Biochemist: The site includes an aspartate at the very tip of the target chain, just beyond a helix. The target is a tetratricopeptide repeat protein from Pseudomonadota, possibly one domain of it, and the binder is an antibody Fv.

Target sequence: MRQVLEKLLQDGKDDALLRFTLGSICLQEADLETALAHVERAIAFDPDYSAAWKLRGAILHKLARFEEAIQVWREGRAVAERKGDLQAAKEIGVFLKRLERQCIAANRND

Starting heavy and light sequences: VH: QVQLQQPGAEVVKPGASVRLSCKASGYTFTSYYMNWVKQRPGQGLEWIGNIDPGNGRINHNEKFKSKATLTADTSSSTAYMQLSSLTSDDSAVYYCARSGRGMSLFKYWGQGTTLTVSS VL: DVQMTQSPASLSVSVGETVTITCRASENIYNALAWYQQKQGKSPQLLVYAASYLAAGVPSRFSGSGSGTQYSLKINSLQSEDFGSYYCQHDFKFPYTFGSGTKLEIK

This is the structural model for those sequences.
Amino acid sequence: MRQVLEKLLQDGKDDALLRFTLGSICLQEADLETALAHVERAIAFDPDYSAAWKLRGAILHKLARFEEAIQVWREGRAVAERKGDLQAAKEIGVFLKRLERQCIAANRND
Amino acid sequence: QVQLQQPGAEVVKPGASVRLSCKASGYTFTSYYMNWVKQRPGQGLEWIGNIDPGNGRINHNEKFKSKATLTADTSSSTAYMQLSSLTSDDSAVYYCARSGRGMSLFKYWGQGTTLTVSS
Amino acid sequence: DVQMTQSPASLSVSVGETVTITCRASENIYNALAWYQQKQGKSPQLLVYAASYLAAGVPSRFSGSGSGTQYSLKINSLQSEDFGSYYCQHDFKFPYTFGSGTKLEIK
């Protein structure tokens, strides 16, 4: 499936949904830097794409880039709230709170 | 123990450039963002930007993007900030400050470099 | 940008008194707030992070509180070494910004 979607991209079928889908697949395959590049392009196409903001933070979290993951999820939650996507806002909020608590604990021991 | 060493003072002429240094010790240099903060005499604090020394990623305050260039040398555990096209408005104390784990709380600060731009 | 409105600008108080300093953010910052102490001629020192967590080595007479847009730093039983300037700072989103400061003077 990844190769088919990459062919569509090469053929000029570039849009937010294709980029998000490729980002999701690359994440499942643990190709984290490629996944991040795709999801960043999805957000460039559609800055109101709540699912892409959630995915971007998840990829950054897997990369152990925690300050960036927090920043991305904070912005993603704000986007979801503005467009009324209450489920996305709640999901991002849970991930964000969990990561912030981990960072608070780590900083207590620093 | 964590330490951030900065030169105490720099005196430069208007229009010149200067490179301020911040030598880190006592921790893994590549594991934390290094931040730069400006304080003009009798004024508050302004965040200039930060750099991740592990991958070179930079975040700028847009106010300073054309003024300040951030770099890091992992072999010497030293962060640098170059300030260009200096004017009297650039006269200030400049601090480096290390971020916390995953958060931009500044537990460790350098002692600051006092930059004087004088004709 | 998030603006931090800090008050009061200055206080003159006696040793042993309790003081409260406040910061208001121009938008919800979700407890992404730190407090710093800066003594004359010295660099800032972290007191509180994440609105309410005391940094290591900070005396328990300091405490942070608040949520949303409203945050406070409280100093119980003020000591002579507590005079200086205090700043709030958010780390919610770029650019990070500081409050204008509160100068705490001993009466």
């Amino acid at each position: 499936m990844r190769q088919v979607l990459e062919k569509l991209l090469q053929d000029g079928k570039d849009d937010a949904l294709l980029r998000f889908t490729l980002g999701s697949i690359c994440l499942q395959e643990a190709d984290l830097e490629t996944a991040l590049a795709h999801v960043e392009r999805a957000i460039a196409f559609d800055p109101d794409y709540s699912a892409a903001w959630k995915l971007r933070g998840a990829i950054l979290h897997k990369l152990a880039r925690f300050e960036e993951a927090i920043q991305v999820w904070r912005e993603g939650r704000a986007v979801a709230e503005r467009k009324g996507d209450l489920q996305a806002a709640k999901e991002i909020g849970v991930f964000l709170k969990r990561l912030e608590r981990q960072c608070i604990a780590a900083n207590r021991n620093d | 123990q964590v330490q951030l060493q900065q030169p105490g003072a720099e005196v430069v002429k208007p229009g010149a450039s200067v490179r301020l240094s911040c030598k880190a010790s006592g921790y893994t240099f590549t594991s934390y963002y290094m931040n730069w903060v400006k304080q003009r005499p009798g004024q508050g604090l302004e965040w200039i930007g930060n750099i991740d020394p592990g991958n070179g990623r930079i975040n700028h305050n847009e106010k300073f993007k054309s003024k300040a260039t951030l770099t890091a040398d992992t072999s010497s555990s030293t962060a640098y900030m170059q300030l260009s096209s200096l004017t009297s408005d650039d006269s200030a104390v400049y601090y480096c400050a290390r971020s916390g784990r995953g958060m931009s709380l500044f537990k460790y600060w350098g002692q600051g470099t006092t930059l004087t731009v004088s004709s | 940008d998030v603006q931090m409105t800090q008050s009061p600008a200055s206080l003159s108080v006696s040793v042993g008194e309790t003081v409260t300093i406040t910061c208001r953010a121009s938008e919800n910052i979700y407890n992404a707030l730190a407090w710093y102490q800066q003594k004359q001629g010295k660099s800032p020192q972290l007191l509180v992070y994440a609105a309410s967590y005391l940094a290591a080595g900070v005396p328990s007479r300091f405490s942070g509180s608040g949520s949303g847009t409203q945050y406070s730093l409280k100093i119980n039983s003020l000591q002579s070494e507590d005079f200086g300037s205090y700043y709030c700072q958010h780390d919610f989103k770029f650019p990070y910004t500081f409050g204008s400061g509160t100068k705490l003077e001993i009466k």

Structural biologist: Every structure and binding outcome here is a computed prediction, with no assay behind it. Residues are numbered sequentially along each chain, not by an antibody convention.

Biochemist: Heavy Arg57, in CDR-H2, forms a salt bridge with target Glu68 but lies near target Arg56 and Arg65. Would you keep or drop the variant with asparagine in place of Arg57?

Structural biologist: Keep it; predicted binding improves, and it becomes the parent sequence for the next comparison. Asparagine only grazes Glu68, while heavy Arg101 gains contact with target Phe66. Removing a bulky cation from beside two arginines may outweigh the lost salt bridge.

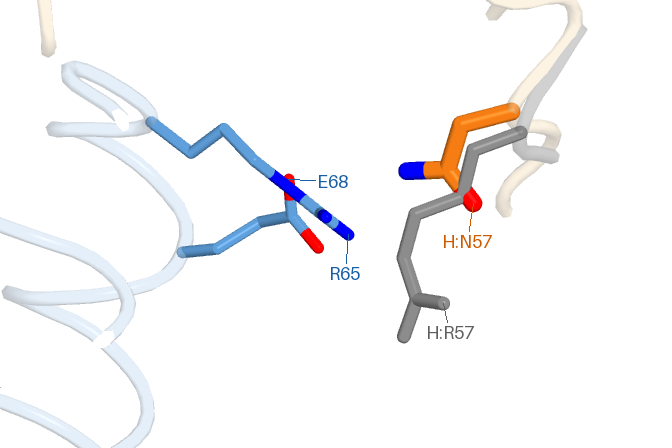
Asparagine (orange) in place of heavy Arg57 (gray), with target Arg65 and Glu68 in blue. The close-ups each come from a single predicted structure, whose polar contacts are dashed; the description keeps to bonds found in a majority of the models.

Biochemist: Heavy Leu105, in CDR-H3, rests against target Asn107. Is the variant with histidine in its place predicted to bind more strongly?

Structural biologist: No, it is predicted to bind far more weakly, so leucine stays. The variant has no reliable placement on the target, so I can only suggest that a polar ring fits leucine's space poorly.

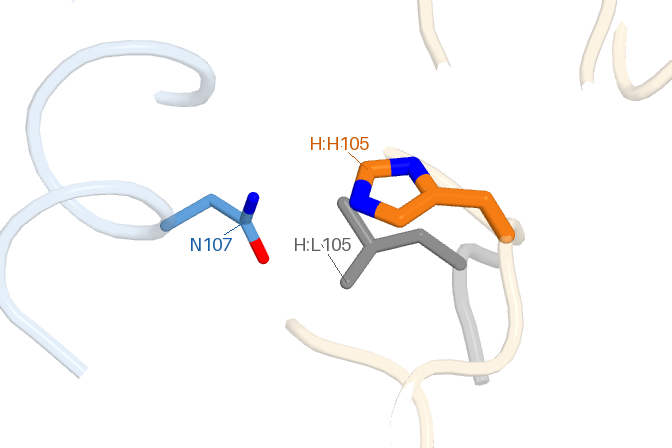
Histidine in place of heavy Leu105, with target Asn107.

Biochemist: Light Phe94, in CDR-L3, just brushes target Gln71. Should we expect worse binding than the parent sequence with asparagine in its place?

Structural biologist: Yes, far worse in the prediction, and we retain phenylalanine. The variant's pose is uncertain, and so faint a contact doesn't explain the loss. Perhaps the ring supports the antibody's own loops.

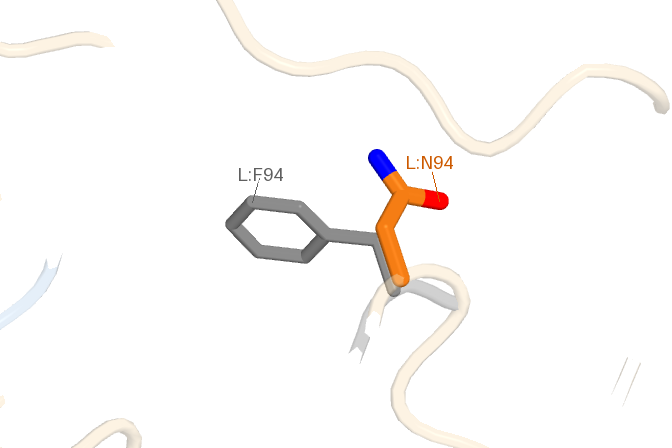
Asparagine in place of light Phe94, with no target residue close enough to show.

Biochemist: Light Tyr49, a framework residue, lies against target Ile104 and Asn107 and hydrogen-bonds to the backbone of Ile104 and Arg108. How would you describe the impact of lysine in its place?

Structural biologist: Strongly negative for predicted binding, so it is dropped. No dependable pose emerges. A flexible, charged chain probably cannot replace both the flat ring and its hydroxyl.

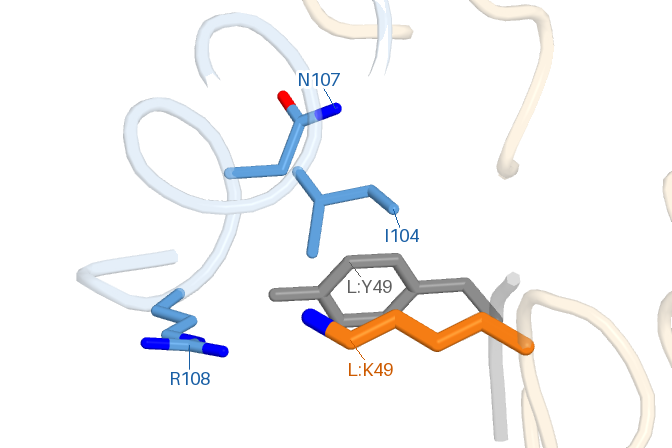
Lysine in place of light Tyr49, with target Ile104, Asn107 and Arg108.

Biochemist: Take tryptophan in place of that same Tyr49, together with asparagine in place of light Asp91, which makes backbone hydrogen bonds with target Gln71 and Arg74. How does the pair change predicted affinity?

Structural biologist: It lowers predicted affinity, and neither change is kept. The new contacts are uncertain. Tryptophan is larger than tyrosine and lacks the hydroxyl, which might matter, but either change could be responsible.

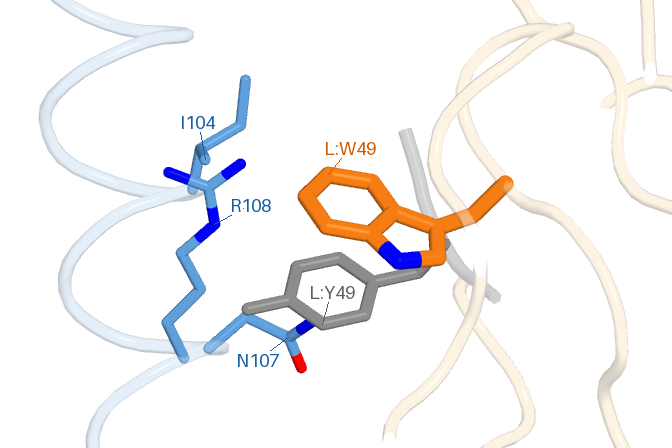
Tryptophan in place of light Tyr49, with target Ile104, Asn107 and Arg108.

Biochemist: Heavy Gly102, in CDR-H3, skims target Phe66, Glu67, Ile70 and Cys103. Assess whether a variant with asparagine in its place is expected to gain or lose affinity.

Structural biologist: It is expected to lose a great deal, so glycine remains. The model finds no convincing pose. Glycine sits close to two helical stretches of the target, where there may be no room for a side chain.

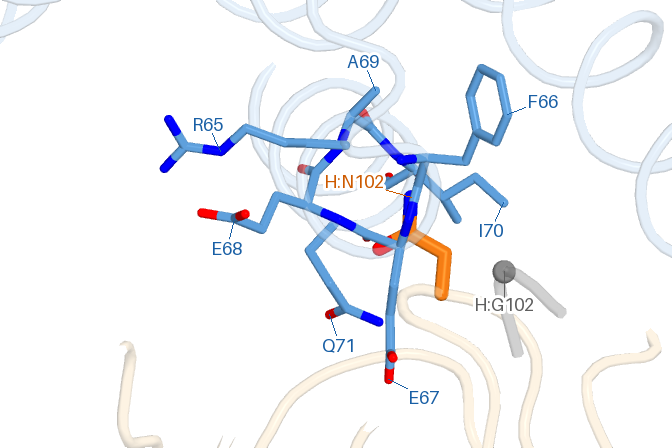
Asparagine in place of heavy Gly102, overlaid on the parent pose, with target residues Arg65 through Gln71.

Biochemist: Heavy Arg98, in CDR-H3, makes a salt bridge with that terminal aspartate, target Asp110. Would you keep or drop histidine in place of Arg98?

Structural biologist: Drop it; predicted binding suffers badly. Its contacts can't be assigned with confidence, but histidine is shorter and mostly uncharged at neutral pH, so it probably cannot sustain the bridge.

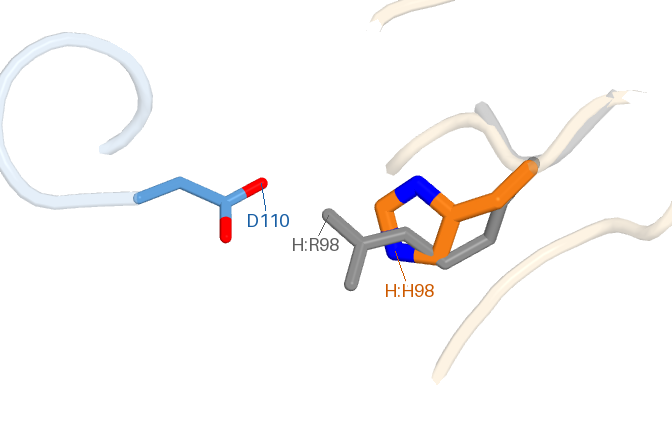
Histidine in place of heavy Arg98, overlaid on the parent pose, with target Asp110.

Biochemist: In the same loop, heavy Arg101 leans on target Phe66 and Ala106 and has a backbone hydrogen bond with Asn107. Is binding predicted to be stronger with glutamine in its place?

Structural biologist: Yes, it appears stronger in the model, and glutamine joins the parent sequence. It keeps the Ala106 contact and the hydrogen bond, though here it no longer rests on Phe66. The contacts don't explain the gain, but a positive charge seems unnecessary at this position.

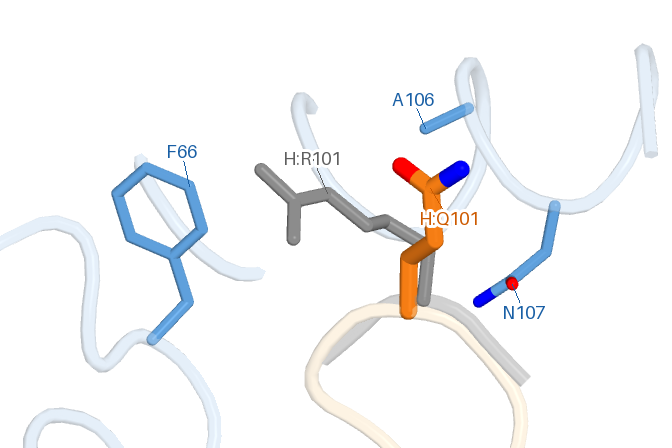
Glutamine in place of heavy Arg101, with target Phe66, Ala106 and Asn107.

Biochemist: Heavy Tyr32, in CDR-H1, has no consistent target contact, while light Phe92 lies against target Arg74 and makes a backbone hydrogen bond with it. With arginine in place of Tyr32 and tyrosine in place of Phe92, should we expect worse binding than the parent sequence?

Structural biologist: No, it is predicted to bind better, and both changes go forward. Arg32 forms a salt bridge with target Asp110. Tyr92 retains the Arg74 contacts and shows a backbone hydrogen bond with target Gln71. Heavy Tyr33 also trades its packing against target Glu67 for a hydrogen bond to Glu68. The added charge pair is a plausible cause, but neither change is assessed alone.

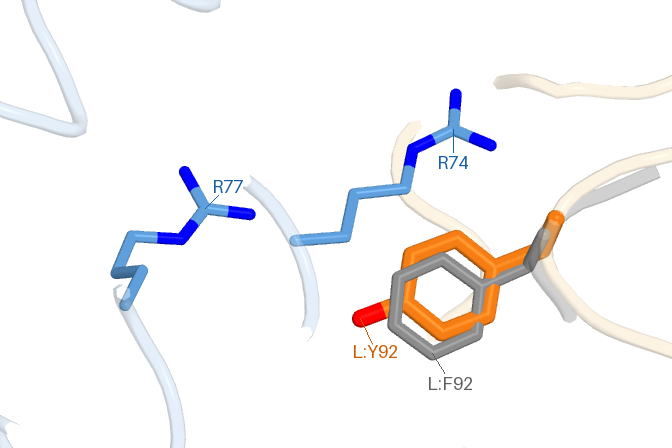
Tyrosine in place of light Phe92, with target Arg74 and Arg77.

Biochemist: Light Tyr30, in CDR-L1, only just reaches target Arg77. How would you describe the impact of glutamate in its place?

Structural biologist: Negligible, by the prediction, so tyrosine stays. Glutamate forms a salt bridge with Arg77 but sits near target Glu100, and light Asp91 now lies close to target Glu67. Repulsion may cancel the attraction.

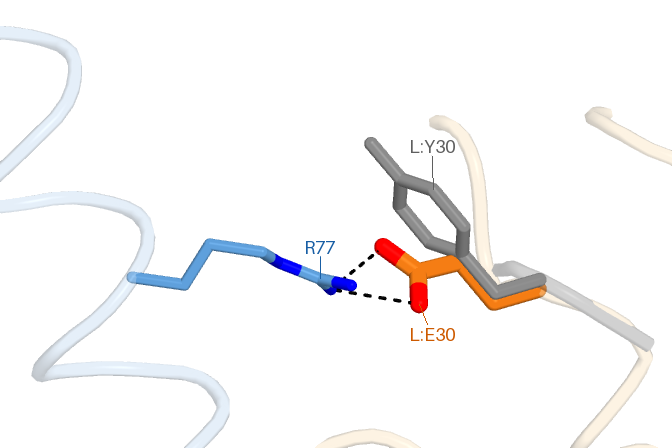
Glutamate in place of light Tyr30, with target Arg77.

Biochemist: Now combine glutamate in place of light Tyr30 with methionine in place of heavy Gly102, the residues that brush target Arg77 and the Phe66 patch respectively. How does that change predicted affinity?

Structural biologist: Predicted affinity falls sharply, and both are set aside. There is no trustworthy pose, but glutamate alone makes little difference, which points to methionine. With polar and nonpolar replacements both faring poorly, glycine's small size or backbone freedom probably matters.

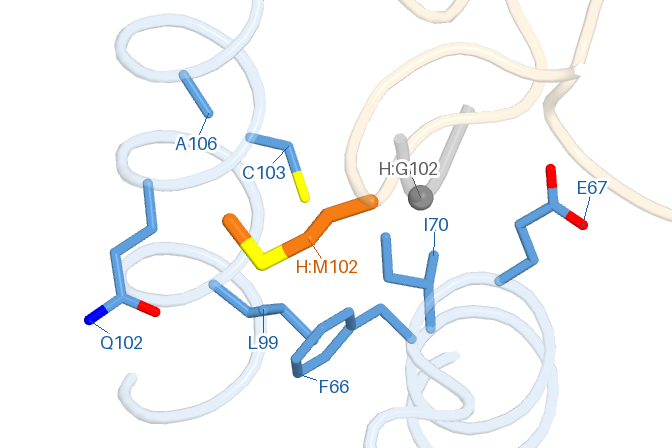
Methionine in place of heavy Gly102, with target residues including Phe66, Glu67, Ile70 and Cys103.

Biochemist: Assess tryptophan in place of light Tyr30, given tyrosine's glancing contact with target Arg77. Is the variant expected to gain or lose affinity?

Structural biologist: Neither; predicted affinity holds, and the parent sequence stands. The larger ring does settle against Arg77. As neither this nor a salt bridge helps, the contact may contribute little.

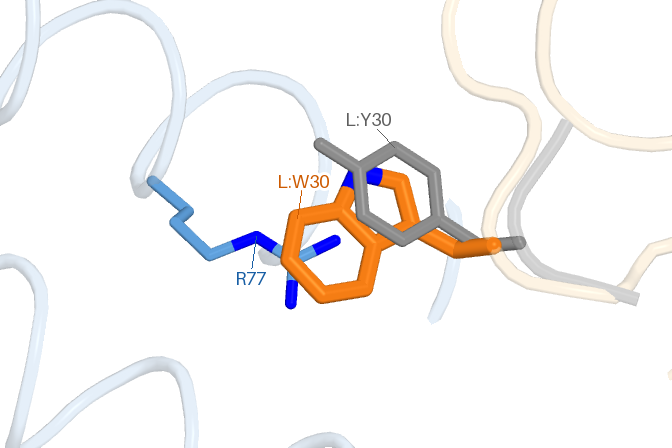
Tryptophan in place of light Tyr30, with target Arg77.

Biochemist: Heavy Tyr33 touches and hydrogen-bonds to target Glu68, and light Tyr53, in CDR-L2, rests on target Ile104. Would you keep or drop a variant with serine in place of Tyr33 and phenylalanine in place of Tyr53?

Structural biologist: Either way; predicted binding hardly shifts, and the pair isn't carried forward. Serine loses the Glu68 contacts and merely grazes target Glu67, while phenylalanine still covers Ile104. Tyr33's ring and Tyr53's hydroxyl may both be dispensable, although opposing effects could be cancelling.

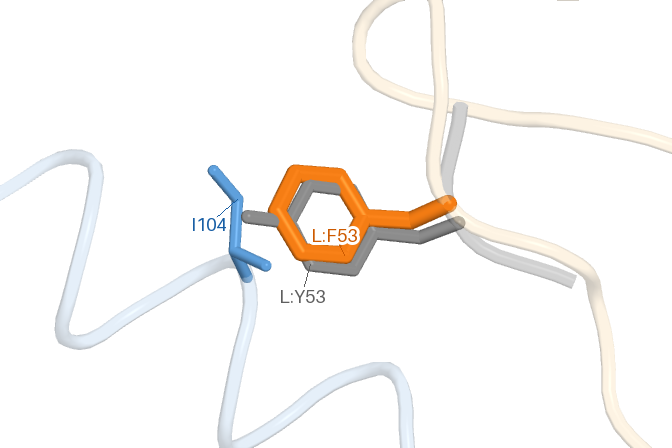
Phenylalanine in place of light Tyr53, with target Ile104.

Biochemist: Heavy Asn57 makes only slight contact with target Glu68. Is the variant with lysine in its place predicted to bind more strongly?

Structural biologist: No, it appears comparable in the model, so asparagine remains. Lysine lies against Glu68 without a salt bridge. Since it restores positive charge at no evident cost, arginine's disadvantage may involve its broad guanidinium group rather than charge alone.

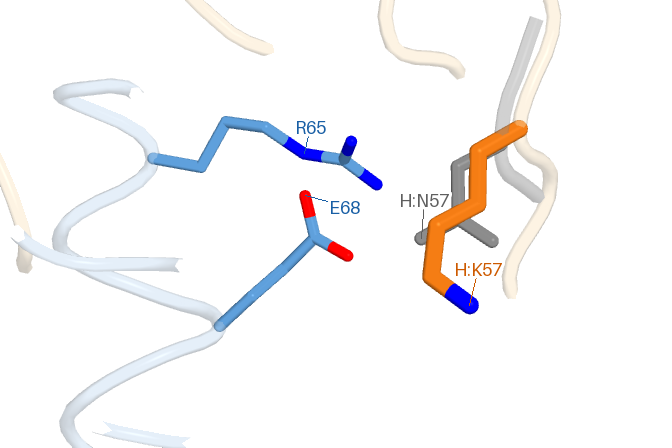
Lysine in place of heavy Asn57, with target Arg65 and Glu68.

Biochemist: In the current parent sequence, heavy Gln101 contacts both Phe66 and Ala106 of the target and keeps its backbone hydrogen bond with Asn107. Should we expect worse binding with histidine in its place?

Structural biologist: No, predicted binding is about the same, and we stay with glutamine. Histidine preserves those contacts and adds one with target Cys103. A largely neutral, polar side chain seems sufficient here.

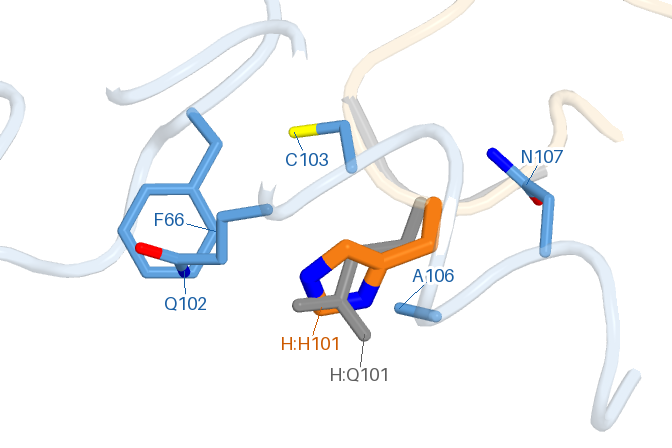
Histidine in place of heavy Gln101, with target Phe66, Gln102, Cys103, Ala106 and Asn107.

Biochemist: Heavy Arg98 and Arg32 now both form salt bridges with target Asp110. How would you describe the impact of asparagine in place of Arg98?

Structural biologist: Severely negative for predicted binding, so arginine is retained. Asparagine makes no lasting target contact. Heavy Ser99 gains a hydrogen bond to target Glu67 and light Tyr53 meets target Arg108, but these don't compensate. As with histidine, the lost bridge is the likely cause, and Arg32 apparently cannot stand in for it.

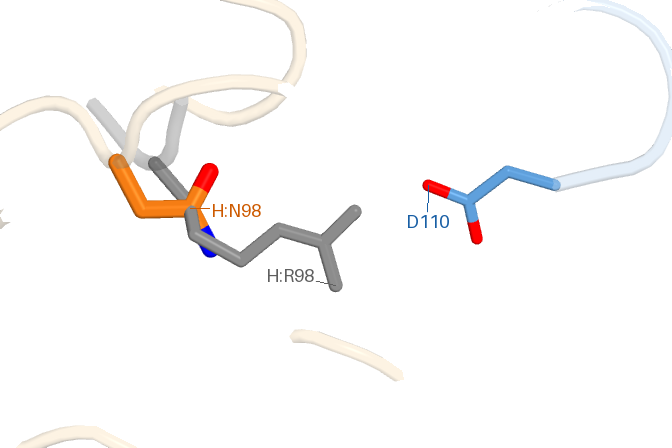
Asparagine in place of heavy Arg98, with target Asp110.

Biochemist: Which design comes out best overall?

Structural biologist: The one with arginine in place of heavy Tyr32, asparagine in place of heavy Arg57, glutamine in place of heavy Arg101 and tyrosine in place of light Phe92. It is predicted to bind far better than the starting design, with moderate confidence in the modelled interface.

Its sequences are: VH: QVQLQQPGAEVVKPGASVRLSCKASGYTFTSRYMNWVKQRPGQGLEWIGNIDPGNGNINHNEKFKSKATLTADTSSSTAYMQLSSLTSDDSAVYYCARSGQGMSLFKYWGQGTTLTVSS VL: DVQMTQSPASLSVSVGETVTITCRASENIYNALAWYQQKQGKSPQLLVYAASYLAAGVPSRFSGSGSGTQYSLKINSLQSEDFGSYYCQHDYKFPYTFGSGTKLEIK

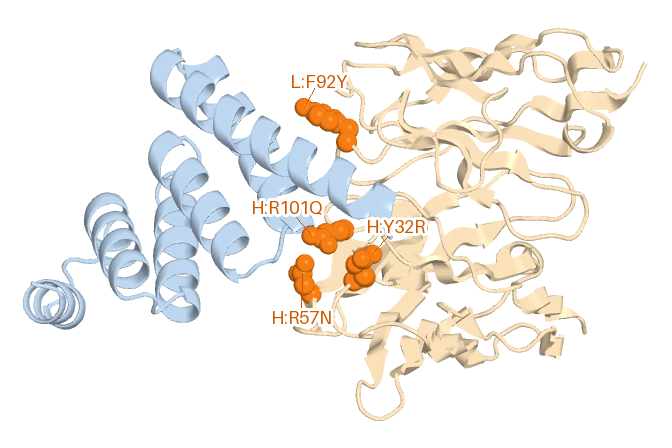
The whole final complex, with the target pale blue, the binder pale orange and the side chains that differ from the start as orange spheres.

Biochemist: So what does this target want from a binder?

Structural biologist: The predictions favor arginine at heavy 98, paired with target Asp110, and a close fit along the neighboring helix: glycine at heavy 102, leucine at heavy 105 against Asn107, and tyrosine at light 49 for both packing and hydrogen bonds. They also favor keeping light Phe94 near target Gln71, and heavy Arg32 with light Tyr92 as a pair. Heavy Met103 covers target Cys103 and Ile104, and heavy Ser104 and light Tyr96 hydrogen-bond to target Glu67, though no variant probes these.

The model allows more freedom at light 30, and accepts asparagine or lysine at heavy 57 and glutamine or histidine at heavy 101. It argues against arginine at those two heavy positions, adding a side chain at heavy 102, shortening heavy Arg98, or putting polar or charged replacements at heavy 105, light 49 and light 94.